Client: The site I'm interested in has a tryptophan on one of its strands, with helices and loops around it. It belongs to L-2,4-diaminobutyric acid acetyltransferase from Alphaproteobacteria.

The target sequence is: MPRDGILGDSVSDLGKGSAGPDRSKPEITFRAPEVEDGSEVWRLIQDINALDDNSMYCNLLQCSHFSETCGLAEMDGEIVGWVSGYRPPSDPDTLFVWQVAVHPKARGQGVAKRLILWVLGQQQNRDVRFLHSTITASNKASWALFTSIAAAYDADMDRDAHFEEELHFDGEAKTEHLVQIGPIRHRRLKQVA

My starting nanobody is: DVQLVESGGGSVQAGGSLRLSCAASGKTSGINIVGWFRQAPGKEREGVAAGIVLFGDFYYADSVKGRFTVSLDNAENTVYLQMNSLKPEDTALYYCAAAVRIESGGFIGIFKTYWGQGTQVTVSS

Predicted starting complex, target first:
């Protein structure tokens, strides 16, 4: 069972607009995934939670188009962070975040937030106006992450929807909440890069 | 748990068609993503098509785009793969898969994937 403090540190370390990068740590760079990255993303997920089988994200990458709404973080030539997202055809100005994962060795550097901001900053995503996800009420690290993103964009954040359709999580009967951030003003994206 | 049972495989001549079915049972309400994979002899398993259940969107590998179509019957918890204009290189064991979103470790979107046993498709020239 994961500890709240450890996870919270990895997803919410951007506080008050720190100046330059910390040169005592390896530099983290961001890029879009390619189909060939699926195995390494799977290993990242396995290192965090051995029960996860990320084969479906490999399939999505191979079927194309999701690479434009996904991102990888690399450190020393190794994938240490992953975000997957999707722009629904019915709501094309929305980016829905499916999965965010950060390797423990890359924590404390705002990788989760920087990944999402990096994806939103890509040219093909400059018309995105809203950021959505579903998270359970007890997932404090994820709530802190999205709160921090809303603050970075000076955007409204709404958490009033219960996702009670037939698409519930299995295992325990937990209610997911829809998090909605927007409108997004992309002029702020360069502050974090 | 989720159980997946594929059917509809078989032998056809090149240019023919087959329709695969994948019936899901168990705790199916948590399924977020469905997909089809295939594995030819001596090759790694590869993704063929995927469906995002929430939005009803379907995506395809380039090698099958325009020939294969995925559809979903939510009322019957069944995923279909319509395969048209089949080629010998489509010969493979075809697997259905479904991913259930599980929250673990405070991260968003950890998935557990369930697999069917597979159904053989053989395309002769």
């Amino acid at each position: 069972m994961p500890r709240d403090g450890i996870l919270g540190d990895s997803v919410s370390d951007l506080g008050k607009g720190s100046a330059g990068p910390d040169r005592s740590k390896p530099e983290i760079t961001f890029r879009a995934p390619e189909v060939e990255d699926g195995s390494e993303v799977w290993r990242l997920i396995q290192d965090i939670n051995a029960l996860d089988d990320n084969s479906m994200y490999c399939n999505l990458l191979q079927c194309s188009h999701f690479s434009e709404t996904c991102g990888l973080a690399e450190m020393d030539g190794e994938i240490v962070g992953w975000v997957s997202g999707y722009r629904p055809p019915s709501d094309p100005d929305t980016l829905f975040v499916w999965q965010v994962a950060v390797h423990p060795k890359a924590r404390g550097q705002g990788v989760a937030k920087r990944l999402i901001l990096w994806v939103l900053g890509q040219q093909q995503n400059r018309d995105v106006r809203f950021l959505h996800s579903t998270i359970t009420a007890s997932n404090k690290a994820s709530w802190a992450l999205f709160t921090s993103i809303a603050a970075a964009y000076d955007a409204d954040m709404d958490r009033d929807a219960h996702f009670e359709e037939e698409l519930h999580f299995d295992g325990e009967a937990k209610t997911e909440h829809l998090v909605q951030i927007g409108p997004i003003r992309h002029r702020r994206l360069k502050q974090v890069a | 748990d989720v159980q997946l049972v594929e059917s509809g495989g078989g032998s056809v001549q090149a240019g023919g068609s087959l329709r695969l079915s994948c019936a899901a049972s168990g705790k199916t309400s948590g399924i977020n993503i469905v997909g089809w994979f295939r594995q030819a002899p001596g090759k790694e398993r590869e993704g063929v098509a995927a469906g995002i259940v929430l939005f009803g969107d379907f995506y395809y590998a380039d090698s099958v785009k325009g020939r294969f179509t995925v559809s979903l019957d939510n009322a019957e918890n069944t995923v279909y793969l319509q395969m048209n204009s089949l080629k010998p290189e489509d010969t493979a064991l075809y697997y259905c898969a479904a991913a259930v979103r599980i929250e673990s470790g405070g991260f968003i979107g950890i998935f557990k994937t369930y697999w069917g046993q597979g159904t053989q498709v053989t395309v002769s020239s």

Consultant: That tryptophan is the target's Trp98. Numbering runs sequentially along each chain, without an antibody scheme. Every structure and binding effect here, however plausible, is computed rather than measured. Each variant is compared with the template, the best design so far.

Client: What does Ile33Val in CDR1 do?

Consultant: Predicted binding is unchanged. Isoleucine only grazes target Tyr57, while valine rests against Trp98. Binder Glu103 loses its hydrogen bond to target Thr136, perhaps offsetting that. The template stays.

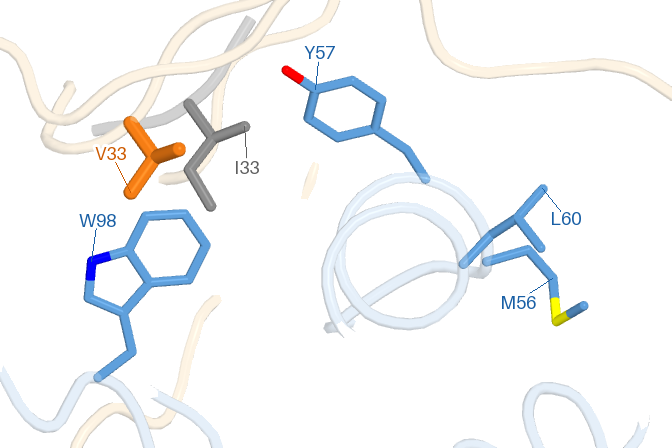
Ile33Val, with the old side chain gray, the new one orange, and target residues including Tyr57 and Trp98 blue. Here and below, any dashes link polar atoms that lie close in one sampled model; the description keeps to bonds found in a majority of the models.

Client: And Gly35Lys, also in CDR1?

Consultant: It underperforms in silico and is dropped. Glycine has no steady target contact, and the lysine variant has no reliable pose. There may be no room for a long, charged side chain.

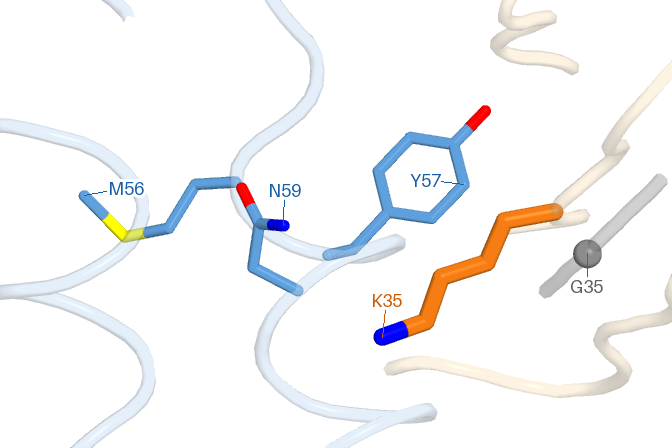
Gly35Lys near target Met56, Tyr57 and Asn59.

Client: How about Asn32His in CDR1 with Phe55Tyr in CDR2?

Consultant: Predicted binding is improved, making this the template. The pose shifts, and position 32 trades packing on target Trp98 for a hydrogen bond to Glu176. Position 55 moves from target Tyr86 to Pro88 and Phe96, and hydrogen-bonds to His132, which its new hydroxyl makes possible. Either edit could be responsible.

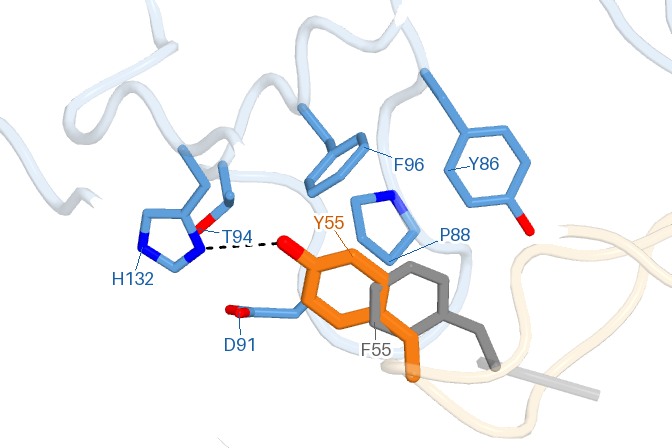
Phe55Tyr with target Tyr86, Pro88, Phe96 and His132.

Client: What about Ser29Thr in CDR1, with Arg101Ser and Gly109Ser in CDR3?

Consultant: That is a large predicted loss, with no credible pose. In the template, Ser29 hardly reaches the target, Arg101 hydrogen-bonds to target Thr134, and Gly109's backbone bonds to target Gln99. Serine may be too short at 101 or too bulky at 109. None is kept.

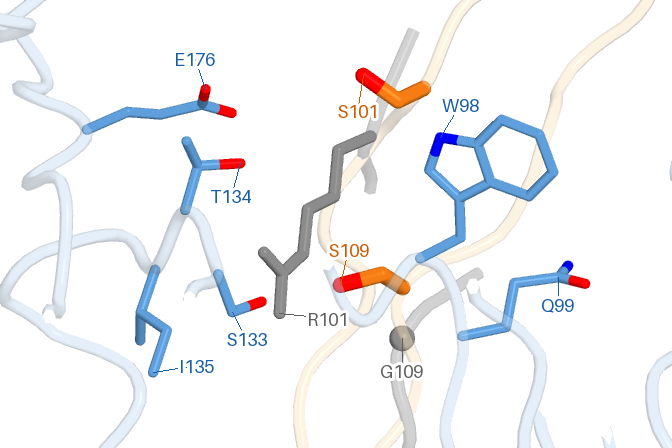
Arg101Ser and Gly109Ser near target Gln99, Thr134 and Glu176.

Client: Does Ile52Leu in CDR2 matter?

Consultant: Predicted binding is about the same, so isoleucine stays. Both isomers lie against target Tyr86 and Phe96. Leucine also reaches Trp98, without evident benefit on this template.

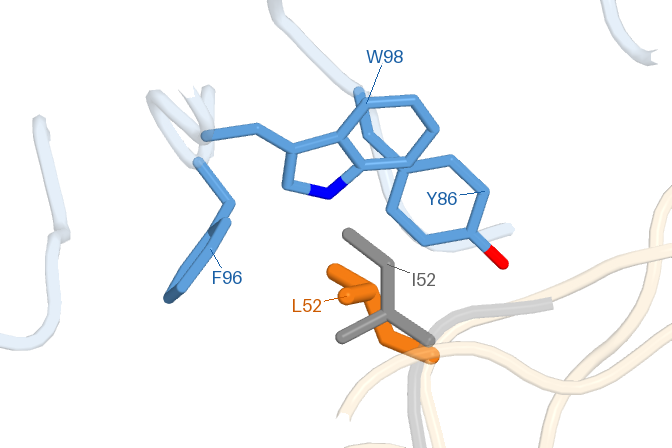
Ile52Leu with target Tyr86, Phe96 and Trp98.

Client: What happens with Thr28Ser in CDR1, Tyr55Arg and Arg101Lys?

Consultant: The variant is predicted to bind far more weakly and is discarded. No dependable pose emerges. The edits put at risk Thr28's packing on target Phe169, Tyr55's fit beside Phe96 and His132, and Arg101's bonds to Thr134. Lysine keeps the charge but lacks arginine's broad hydrogen-bonding group, though the causes can't be separated.

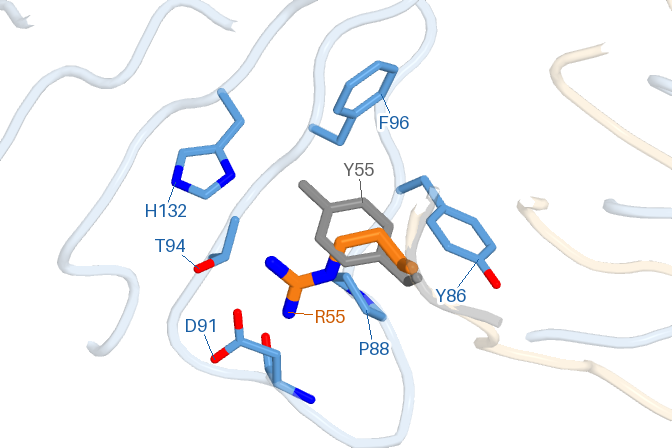
Tyr55Arg near target Pro88, Phe96 and His132.

Client: And Lys27Ala and Thr28Ile in CDR1, plus Phe107Ser in CDR3?

Consultant: Predicted binding is reduced, so the template holds. Position 27 has no steady contact either way, and 28 still touches target Phe169. Phe107 fills a hydrophobic patch of target Ala112, Ala141 and Leu145, whereas serine meets only Ala101. That lost packing is my main suspect.

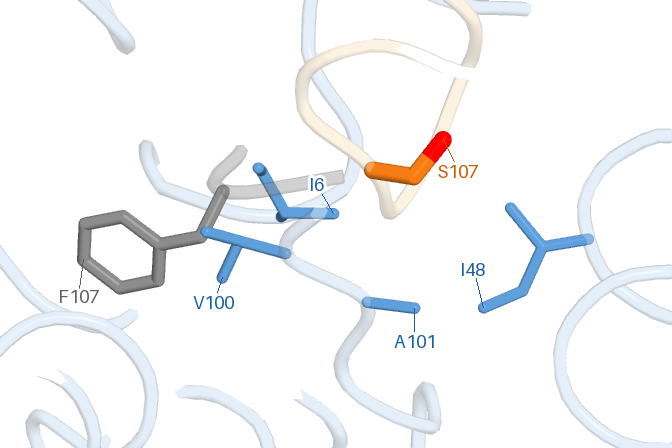
Phe107Ser with target Ile48, Val100 and Ala101.

Client: What of Asp57Ser in CDR2 with Thr113Glu in CDR3?

Consultant: The pair outperforms the template in silico and replaces it. Serine preserves aspartate's contacts with target Tyr86, Pro89 and Ser90. Thr113 only skims the target, but the longer glutamate packs on Ser55 and Met56 and hydrogen-bonds to the Met56 and Tyr57 backbone. That reach may help, as may shedding a charge near target Asp91.

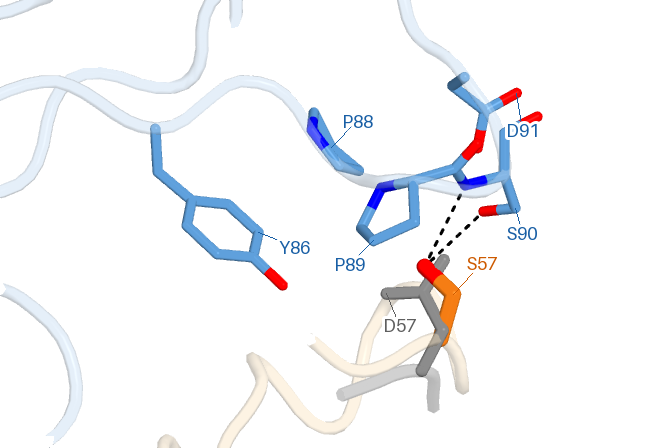
Asp57Ser with target Tyr86, Pro89, Ser90 and Asp91.

Client: How do Ile33Phe and Phe107Ile fare together?

Consultant: There is no clear predicted change, and neither is adopted. Position 33 moves from target Met56 and Leu60 to Leu61 and Trp98, and 107 from Val100 to Ile48 and Ala101. Both remain hydrophobic, and opposing effects could be cancelling.

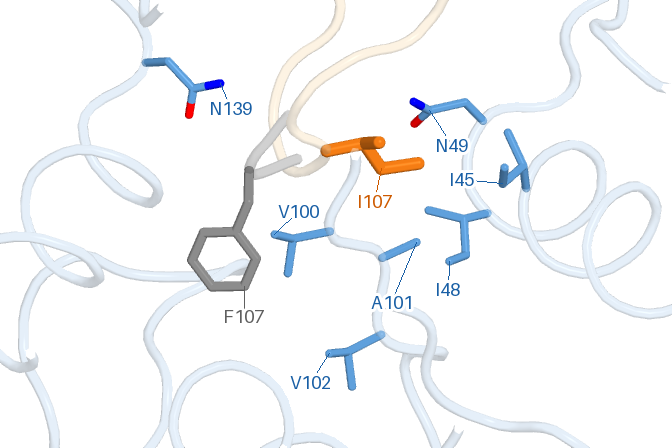
Phe107Ile with target Ile48, Val100 and Ala101.

Client: And Ala50Lys in CDR2?

Consultant: Predicted binding is greatly reduced, with no convincing pose. Alanine sits against target Leu60, where lysine probably crowds the interface and buries a charge. Alanine stays.

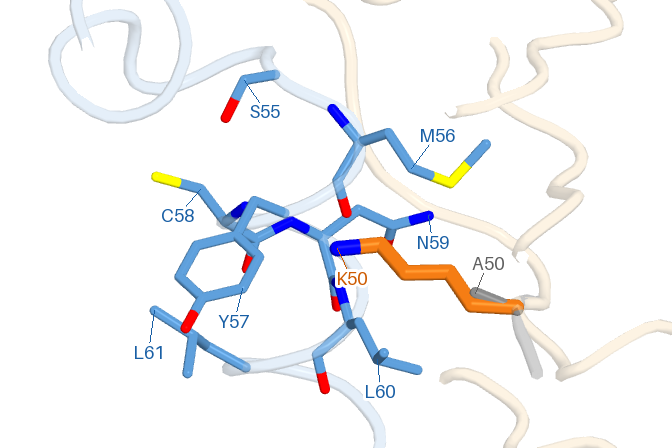
Ala50Lys near target Met56, Leu60 and Leu61.

Client: What about Tyr55Phe and Tyr59Trp in CDR2, with Gly106Arg in CDR3?

Consultant: They underperform badly in silico and are set aside. The pose shifts. Phe55 keeps its packing but cannot hydrogen-bond to target His132. Trp59 lies on target His65 and Phe66, giving up tyrosine's bond to the Arg87 backbone. Arg106 loses glycine's backbone bond to target Asn139. Any of these could contribute.

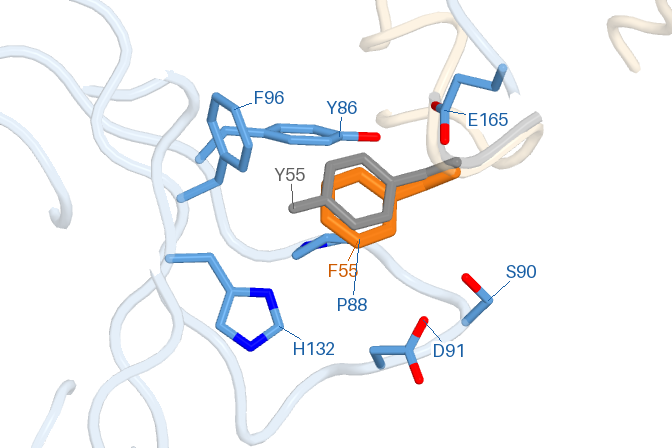
Tyr55Phe with target Pro88, Phe96 and His132.

Client: Suppose Ile33Phe comes with Ile110Pro and Phe111Leu in CDR3?

Consultant: That brings a predicted gain, and all three enter the template. Phe33 retains target Met56 and Leu60 and adds Trp98. Position 110 moves from target Asp47 to Asn49 and Leu51, while 111 exchanges a backbone bond to Asn49 for packing on Trp98. Binder Arg101 switches from target Thr134 to the Trp98 backbone. Better enclosure of the tryptophan may explain this, but no edit is isolated.

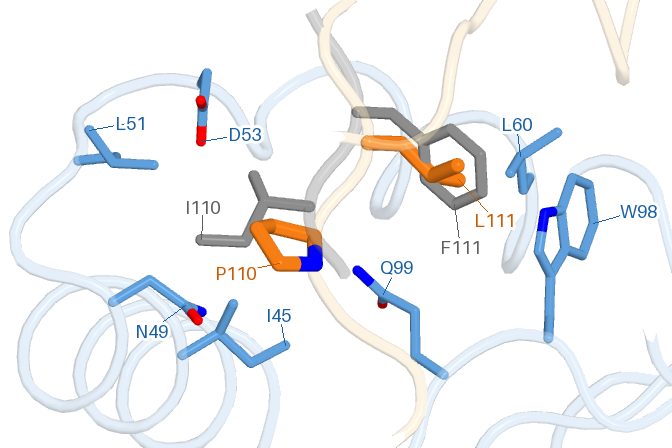
Phe111Leu and Ile110Pro with target Asn49, Leu51 and Trp98.

Client: What does Leu54Ala in CDR2 do?

Consultant: It causes a large predicted loss, so leucine remains. Leucine packs against target Phe163 and Glu166 and forms a backbone hydrogen bond with Leu167. Alanine scarcely touches that loop and loses the bond, suggesting that leucine's bulk holds the two loops together.

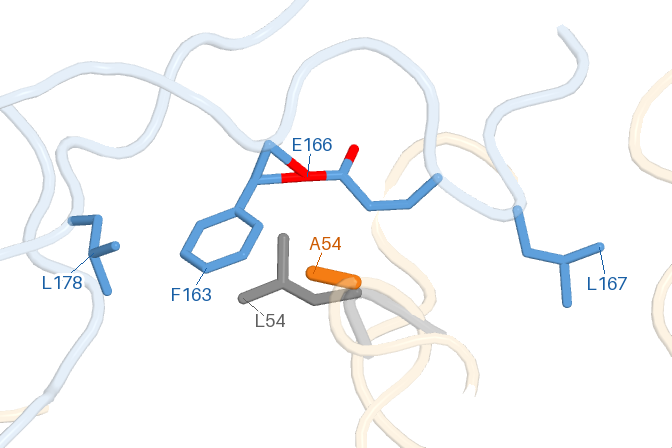
Leu54Ala with target Phe163, Glu166 and Leu167.

Client: And Ser29Met, Phe33His and Arg101Met?

Consultant: This variant is predicted to bind much more weakly and is not kept. Its pose is unresolved. In the template, Ser29 hydrogen-bonds to the backbone of target Glu172, Phe33 covers Met56, Leu60 and Trp98, and Arg101 forms a salt bridge with Glu176. Methionine cannot make that bridge, and histidine may be too polar for its neighbours.

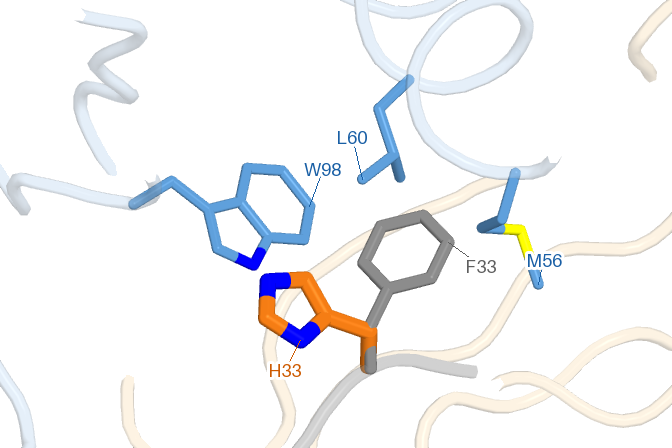
Phe33His near target Met56, Leu60 and Trp98.

Client: How does Ile52Leu do on the present template?

Consultant: Here it is predicted to bind more tightly and is carried forward. Leucine keeps isoleucine's packing on target Tyr86, Phe96 and Trp98 and adds a backbone hydrogen bond to Tyr86. Binder His32 leaves target Glu176 to pack on Phe96 and bond to Trp98. The edit was neutral earlier, so its value seems to depend on its surroundings.

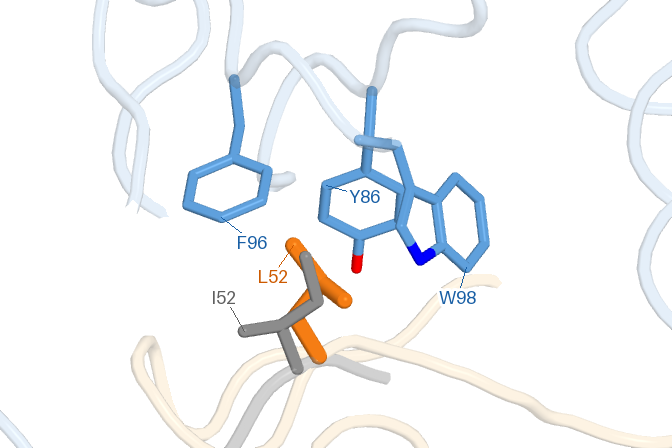
Ile52Leu with target Tyr86, Phe96 and Trp98.

Client: What about Phe107Ile with Glu113Asp?

Consultant: Predicted binding is reduced, and the template stands. Asp113 keeps glutamate's contacts with target Ser55. Ile107 gains backbone bonds to target Asn139 and Ser142 but loses packing on Val102, Ala112, Ala141 and Leu145, and binder Gly109 loses its bond to target Gln99. The ring may fill this pocket better, although Ile107 was tolerated alongside Ile33Phe.

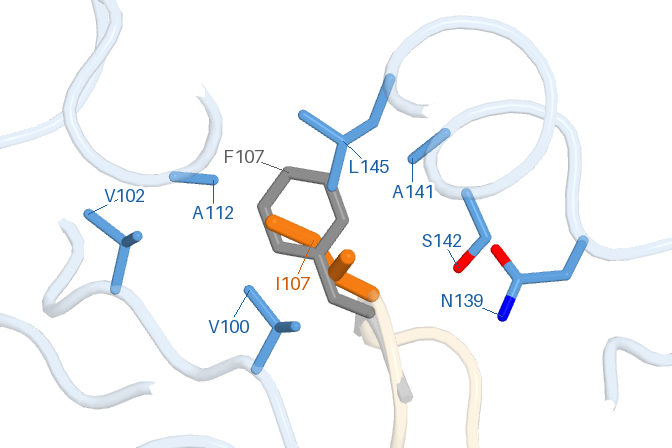
Phe107Ile with target Val100, Val102, Ala112, Ala141 and Leu145.

Client: Which design is best overall?

Consultant: The one with Asn32His, Ile33Phe, Ile52Leu, Phe55Tyr, Asp57Ser, Ile110Pro, Phe111Leu and Thr113Glu. It far outperforms the start in silico, with a confidently modelled interface.

Its sequence is: DVQLVESGGGSVQAGGSLRLSCAASGKTSGIHFVGWFRQAPGKEREGVAAGLVLYGSFYYADSVKGRFTVSLDNAENTVYLQMNSLKPEDTALYYCAAAVRIESGGFIGPLKEYWGQGTQVTVSS

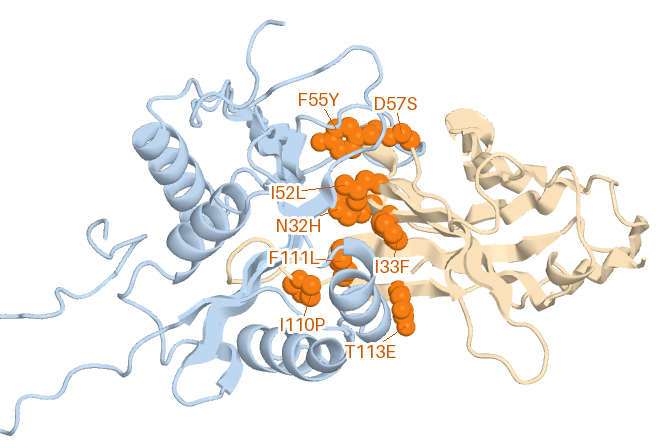
The whole final complex, with the target pale blue, the binder pale orange and side chains that differ from the start as orange spheres.

Client: So what does this target want from a binder?

Consultant: The predictions favor hydrophobic cover for target Trp98, supplied by binder Phe33, Leu52 and Leu111, with a hydrogen bond from His32. In CDR2 they favor leucine at 54 against target Phe163, tyrosines at 55 and 59 that both pack and hydrogen-bond, and a small polar residue at 57 beside target Ser90.

In CDR3 they favor arginine at 101 reaching target Thr134 and Glu176, phenylalanine at 107 in the helical pocket, proline at 110 against target Leu51, and glutamate at 113 beside target Ser55. Glycines at 106 and 109, whose backbones bond to the target, look worth keeping. Most of these preferences rest on combined edits. The clearest things to avoid, each a predicted loss on its own, are lysine at 35 or 50 and trimming Leu54 to alanine.